The target is a bacterial sterol carrier protein of the SCP-2 family. Its site is a largely hydrophobic surface formed by helices, strands and loops, with some polar and charged residues.

Target sequence: MEAPPLAQIFAEMEKAFQPDAAAGIDAVFQYNISGDSGGDWNITVKDQTCEIKEGQAESPTTTLKVSFEDFVAMLTGEISGMQAWTSGKLKIEGDLMKSQLLERIFVPPDK

Starting design, a 77-residue minibinder: MRRRRRRERILREFEEIQDRQREQFRRDVEELRRRRRRDGDEDDREEIIFAIFKLFAMFAMLRAPVYALFMWLAENA

Co-folded model of the target and the binder:
């Protein structure tokens, strides 16, 4: 099984966007994913809409930095988020409170 | 037939990964909370509180694209 390109992952995030949950939210979420399979992607949430763009936003609200390899390792449980953060493999900068809203704004499938 | 079974297996594997990640996250947060309760140094407490916020923020930012991946695979598998 092979993971889809980052563009497809972010396109699916756009489909999962919940406008009703985004009232009053104005934020830019930046992902800087390094490595051969990586890429820079940002998501602008404003006026209960979302807009996904490839590239680096000028003034992101929150930035997550990780290599694609480490991202996959965390997905599989090979390393934990705390291990990645304390070893410098995972970095987050900016408004930590607003980044937690992603779980409400983008409703992933539940079991 | 075989396509359907493969798709069902893929979804089960992603559910297992999701449950493992939630449990790992829960353990990390509890360890930081335990350190905060034991530590009398105010500077260390503030650093631990900030670390908890960073873990929550990192988990939230990582979880959203993971769930988008699951949605894509379930729809396109």
């Amino acid at each position: 099984m092979e993971a889809p390109p980052l563009a497809q992952i972010f396109a699916e995030m756009e489909k999962a966007f919940q406008p009703d949950a985004a009232a009053g939210i104005d934020a830019v979420f930046q992902y800087n994913i390094s490595g051969d399979s990586g890429g820079d992607w940002n998501i602008t949430v404003k006026d209960q809409t979302c807009e996904i763009k490839e590239g680096q936003a000028e003034s992101p609200t929150t930035t997550l930095k990780v290599s694609f390899e480490d991202f996959v390792a965390m997905l599989t449980g090979e390393i934990s988020g705390m291990q990645a953060w304390t070893s410098g493999k995972l970095k987050i900068e900016g408004d930590l409170m607003k980044s937690q809203l992603l779980e409400r704004i983008f409703v992933p499938p539940d079991k | 037939m075989r396509r359907r079974r493969r798709r069902e297996r893929i979804l089960r594997e992603f559910e297992e990964i999701q449950d493992r990640q939630r449990e790992q996250f829960r353990r990390d947060v509890e360890e930081l909370r335990r350190r905060r309760r034991r530590d009398g140094d105010e500077d260390d407490r503030e650093e631990i509180i900030f670390a908890i916020f960073k873990l929550f923020a990192m988990f939230a930012m990582l979880r959203a694209p993971v769930y988008a991946l699951f949605m894509w695979l379930a729809e396109n598998a």

The binder's second helix supplies most of the interface, meeting target Met13, Tyr31, Phe71, Trp85 and Leu96, while its first helix reaches target Leu75, Met82 and Asp110. All structures and binding outcomes here are computed predictions, not measurements. Each variant is compared with the working design, the best so far, and substitutions are always in the binder.

## Pro65Lys and Tyr67Gly

In the second helix, Pro65 sits against target Met13, Tyr31 and Phe71, and Tyr67 against target Pro108. Replacing them with lysine and glycine reduces predicted binding, and the binder cannot be placed reliably. A charge in a hydrophobic patch or a helix-loosening glycine could each be responsible.

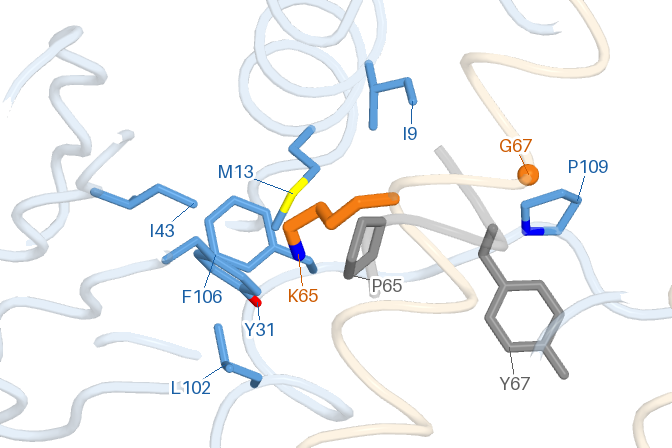
Pro65Lys and Tyr67Gly laid onto the earlier pose near target Met13, Tyr31 and Pro109, with old side chains gray, new ones orange and target residues blue. These views use one predicted model apiece and draw its polar contacts as dashes; some don't hold up in repeat predictions, and the text doesn't count them.

## Lys54Ile and Val66Met

This variant puts isoleucine at Lys54, which lies along target Trp85, Ile92 and Leu96, and methionine at Val66, which touches target Phe71 and Leu75. Predicted binding is essentially unchanged, so neither is kept. Both new residues retain those partners, and Met66 adds target Met74. Lysine's carbon chain may already provide the packing that isoleucine offers.

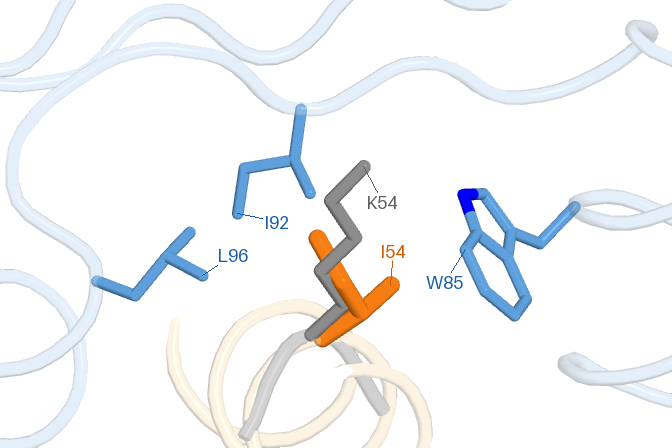
Lys54Ile beside target Trp85, Ile92 and Leu96.

## Ala57Asn

Ala57, whose methyl group rests on target Leu96, becomes asparagine. The variant is inferior by the score and yields no dependable complex. A larger, polar side chain probably fits poorly against this leucine.

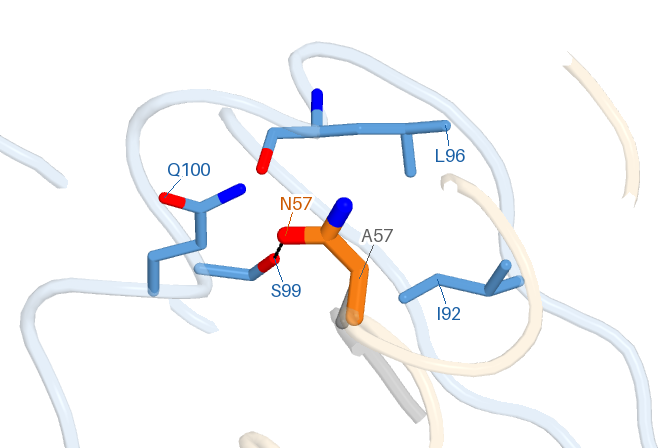
Ala57Asn among target Ile92, Leu96, Ser99 and Gln100.

## Phe14Tyr

Phe14, in the first helix, has no consistent contact with the target. Adding a hydroxyl to make tyrosine greatly improves predicted binding, and this becomes the working design. Tyr14 only grazes target Val107, which hardly explains the gain. Elsewhere, binder Met58, Tyr67 and Met71 pick up target Leu64, Ala16 and Glu12 respectively, so the binder may settle differently.

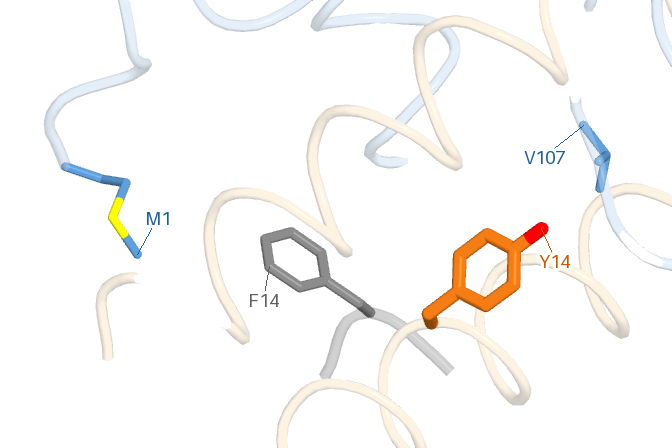
Phe14Tyr with target Met1 and Val107.

## Ala57Asp and Met58Asn

Aspartate replaces Ala57 beside target Leu96, and asparagine replaces Met58, which nestles among target Leu64, Trp85, Leu90 and Ile92. Predicted binding is sharply reduced, with no trustworthy arrangement of the chains. As with Ala57Asn, burying polar groups against hydrophobic ones is the likely cost, though neither substitution is tested alone.

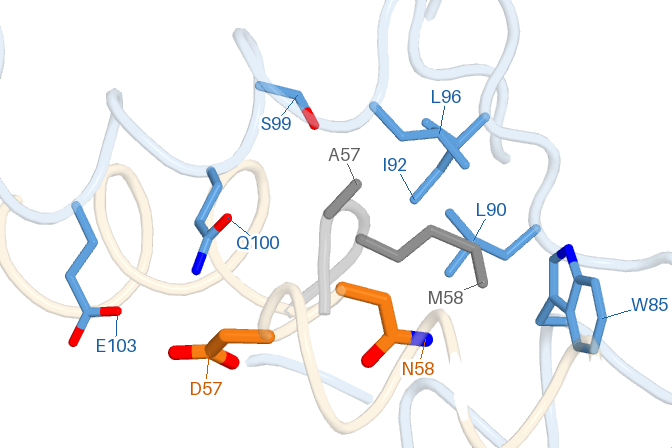
Ala57Asp and Met58Asn near target Trp85, Leu90, Ile92 and Leu96.

## Gln24Met

Gln24 of the first helix touches target Ser80. With methionine there, the design is inferior by the score. Met24 keeps that contact and adds target Ile79, but binder Leu62 loses target Leu90 and binder Met71 loses target Glu12. These losses may outweigh the local gain.

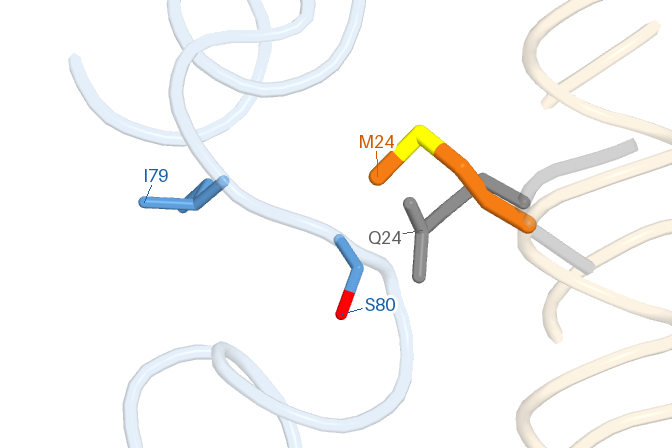
Gln24Met next to target Ile79 and Ser80.

## Asp28Asn and Ala60Leu

Asp28, against target Met82, becomes asparagine, while Ala60, against target Gln100, becomes leucine. A large reduction in predicted binding follows, and the binder's placement is uncertain. Leucine may crowd a polar stretch of the target, but removing the charge at position 28 could also matter.

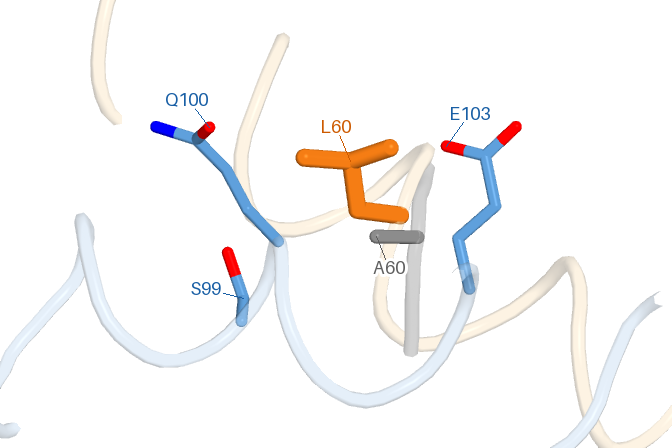
Ala60Leu facing target Ser99, Gln100 and Glu103.

## Ala64Leu and Met71Phe

Ala64 contacts target Met13 and Leu102, and Met71 contacts target Glu12. The variant with leucine and phenylalanine in their places is far inferior by the score. Leu64 trades target Leu102 for Phe106, and Phe71 merely brushes target Glu12 and Pro109. The salt bridge from binder Arg22 to target Asp110 disappears, as does packing by binder Ala60 and Arg63, suggesting that the added bulk displaces the binder.

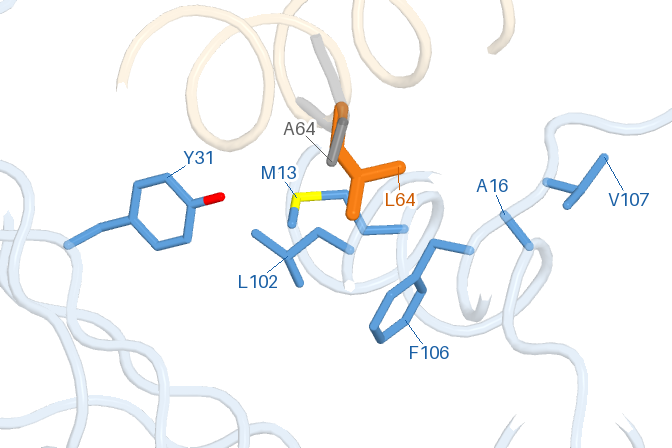
Ala64Leu among target Met13, Leu102 and Phe106.

## Ala60Trp and Pro65Val

Tryptophan replaces Ala60 at target Gln100, and valine replaces Pro65 at target Met13, Tyr31 and Phe71. Predicted binding is greatly reduced. Val65 keeps proline's partners, while Trp60 spreads over target Ser99, Gln100 and Glu103, hydrogen bonding to the last. However, binder Arg22, Phe56 and Met61 lose contacts. Crowding at position 60 would fit both this result and the Ala60Leu variant, although neither isolates it.

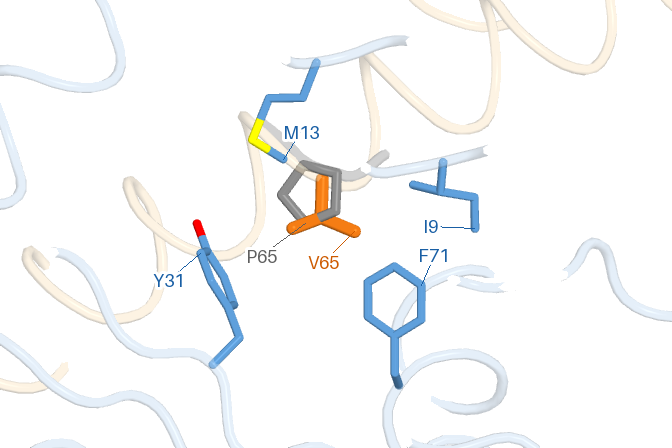
Pro65Val with target Ile9, Met13, Tyr31 and Phe71.

## Ala51Ser and Phe56Trp

Ala51, on target Trp85, changes to serine, and Phe56, on target Gln100, to tryptophan. By the score, the pair is inferior. Both keep their partners, so the contacts leave this result unexplained.

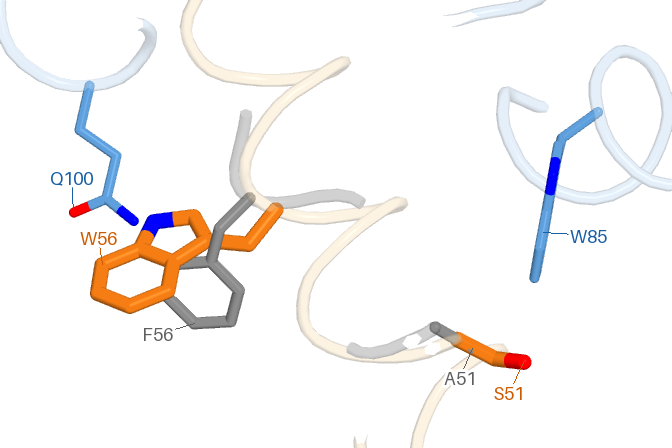
Ala51Ser and Phe56Trp beside target Trp85 and Gln100.

## Phe53Tyr and Pro65Leu

Phe53, in faint contact with target Leu96 and Gln100, becomes tyrosine, and Pro65, at target Met13, Tyr31 and Phe71, becomes leucine. Predicted binding is improved, and both join Tyr14 in the working design. Leu65 additionally reaches target Phe10, Tyr53 still touches only lightly, and binder Arg20 gains a hydrogen bond to the backbone of target Leu75. Leucine plausibly fills the aromatic patch and suits a helix better than proline, but the credit belongs to the pair.

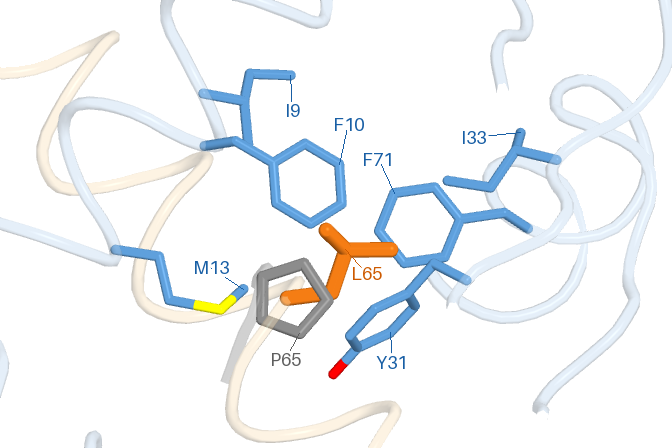
Pro65Leu among target Phe10, Met13, Tyr31 and Phe71.

## Arg22Glu

Glutamate reverses the charge of Arg22, which forms a salt bridge with target Asp110. Predicted binding stays about the same, and arginine is retained. Glu22 now sits near a like charge, so this pairing appears to matter little. Its loss in earlier variants is therefore more likely a symptom than a cause.

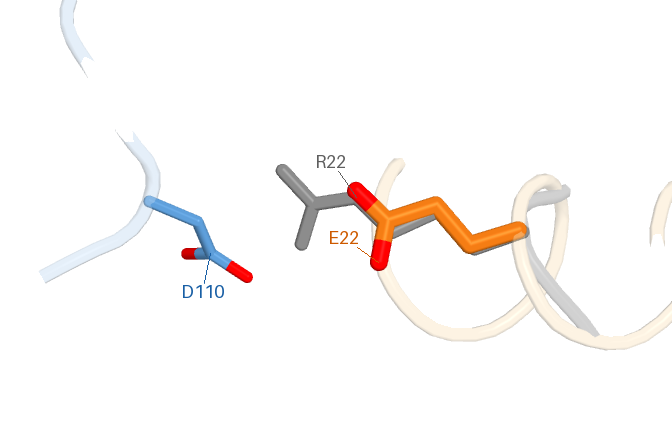
Arg22Glu opposite target Asp110.

## Met61His

Met61 lies among target Tyr31, Leu64, Ser99 and Leu102, and its backbone hydrogen bonds to that tyrosine. Histidine here reduces predicted binding. His61 hydrogen bonds to target Tyr31 and Ser99, but binder Met58 and Leu62 lose target Leu64, and binder Arg20 loses its hydrogen bond. A rigid polar ring seems to fit less well than flexible methionine.

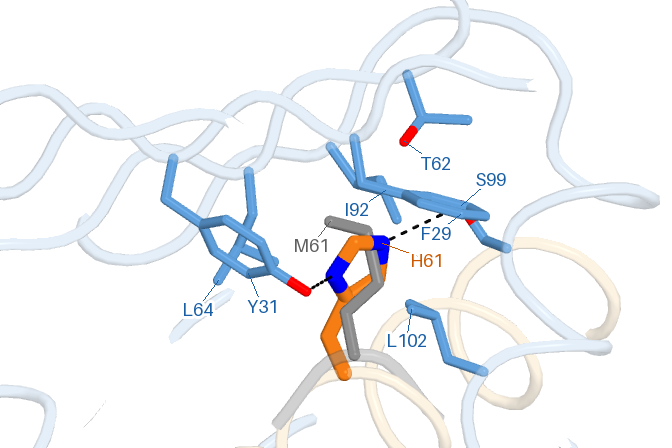
Met61His amid target Tyr31, Leu64, Ser99 and Leu102.

## Ala74Val and Glu75Arg

Near the binder's C-terminus, valine replaces Ala74, which has no stable target contact, and arginine replaces Glu75, which skims target Glu12. The variant is superior by the score, and both substitutions are carried forward. Val74 still lacks a steady partner, whereas Arg75 forms a salt bridge with target Glu12, despite target Lys15 nearby. Turning repulsion into attraction is a likely explanation, though valine's share is unknown.

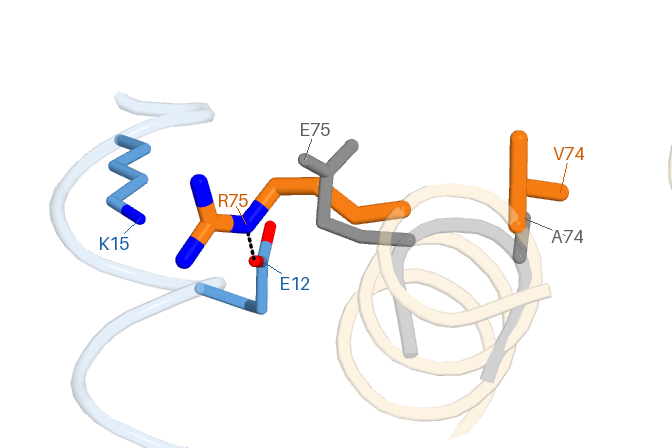
Ala74Val and Glu75Arg with target Glu12 and Lys15.

## Leu55Val

Leu55, which leans on target Met82, is shortened to valine. Predicted binding is reduced. Val55 touches target Trp85 instead, probably lacking the reach for the methionine, and its branched shape is also less suited to a helix.

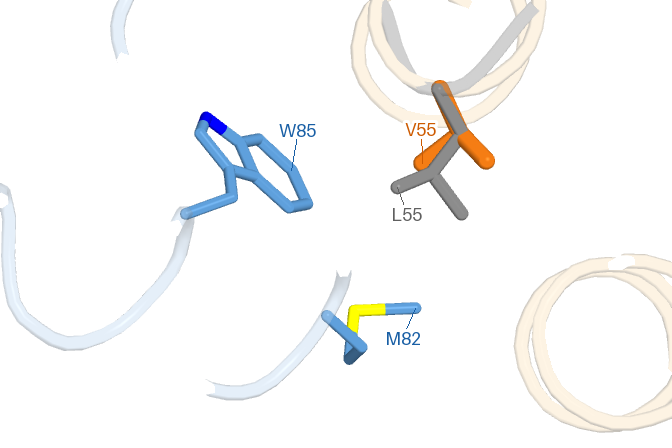
Leu55Val near target Met82 and Trp85.

## Ile17Ala and Trp72Pro

Alanine replaces Ile17, which touches target Leu75, and proline replaces Trp72, which covers target Pro4, Gln8 and Glu12 and hydrogen bonds to the glutamine. The result is far inferior by the score, and no reliable complex emerges. Both substitutions remove hydrophobic surface, and proline may also disrupt the helix.

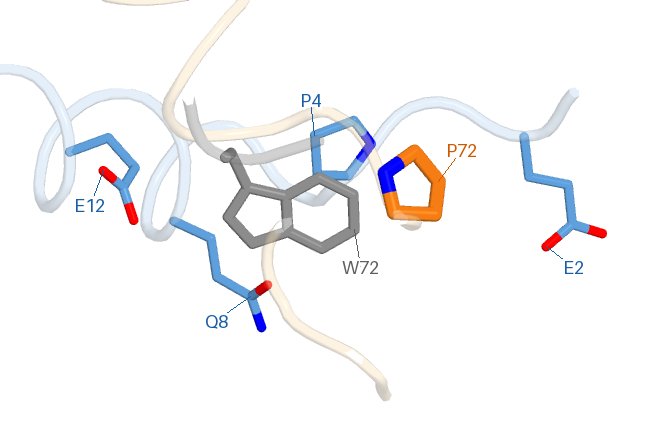
Trp72Pro laid onto the earlier pose beside target Pro4, Gln8 and Glu12.

## What the predictions favor

The best design overall carries Phe14Tyr, Phe53Tyr, Pro65Leu, Ala74Val and Glu75Arg. Its predicted binding is greatly improved over the start, and its interface is modelled with confidence.

Final sequence: MRRRRRRERILREYEEIQDRQREQFRRDVEELRRRRRRDGDEDDREEIIFAIYKLFAMFAMLRALVYALFMWLVRNA

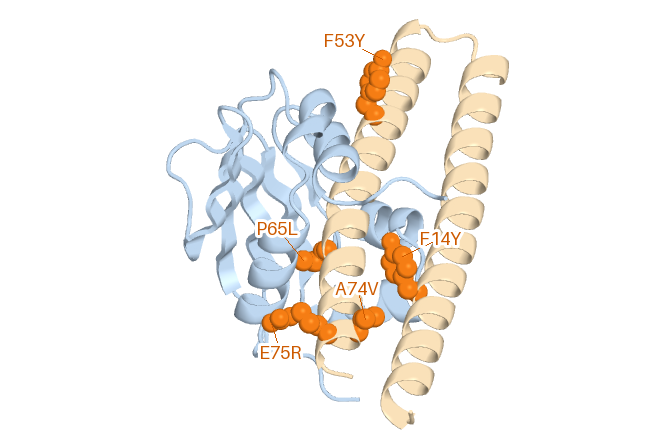
The final complex, with the target pale blue, the binder pale orange and side chains that differ from the start as orange spheres.

The predictions favor a hydrophobic face on the binder's second helix, with Met58, Met61, Leu62 and Leu65 against the target surface around Tyr31, Leu64, Phe71 and Trp85. Binder Ile17, Leu55 and Trp72 extend this packing. Alanine is preferred at position 57 and, on the evidence of paired substitutions, at 60 and 64. Tyrosine is strongly favored over phenylalanine at 14, for unclear reasons. A positive charge at 75 appears to suit target Glu12, while the charge at 22 matters little.

The same predictions argue against polar or charged replacements in the hydrophobic center, bulk at the closely packed alanines, shortening Leu55, and probably proline at 72. New contacts alone are a poor guide, since several inferior variants gain them locally while losing packing elsewhere.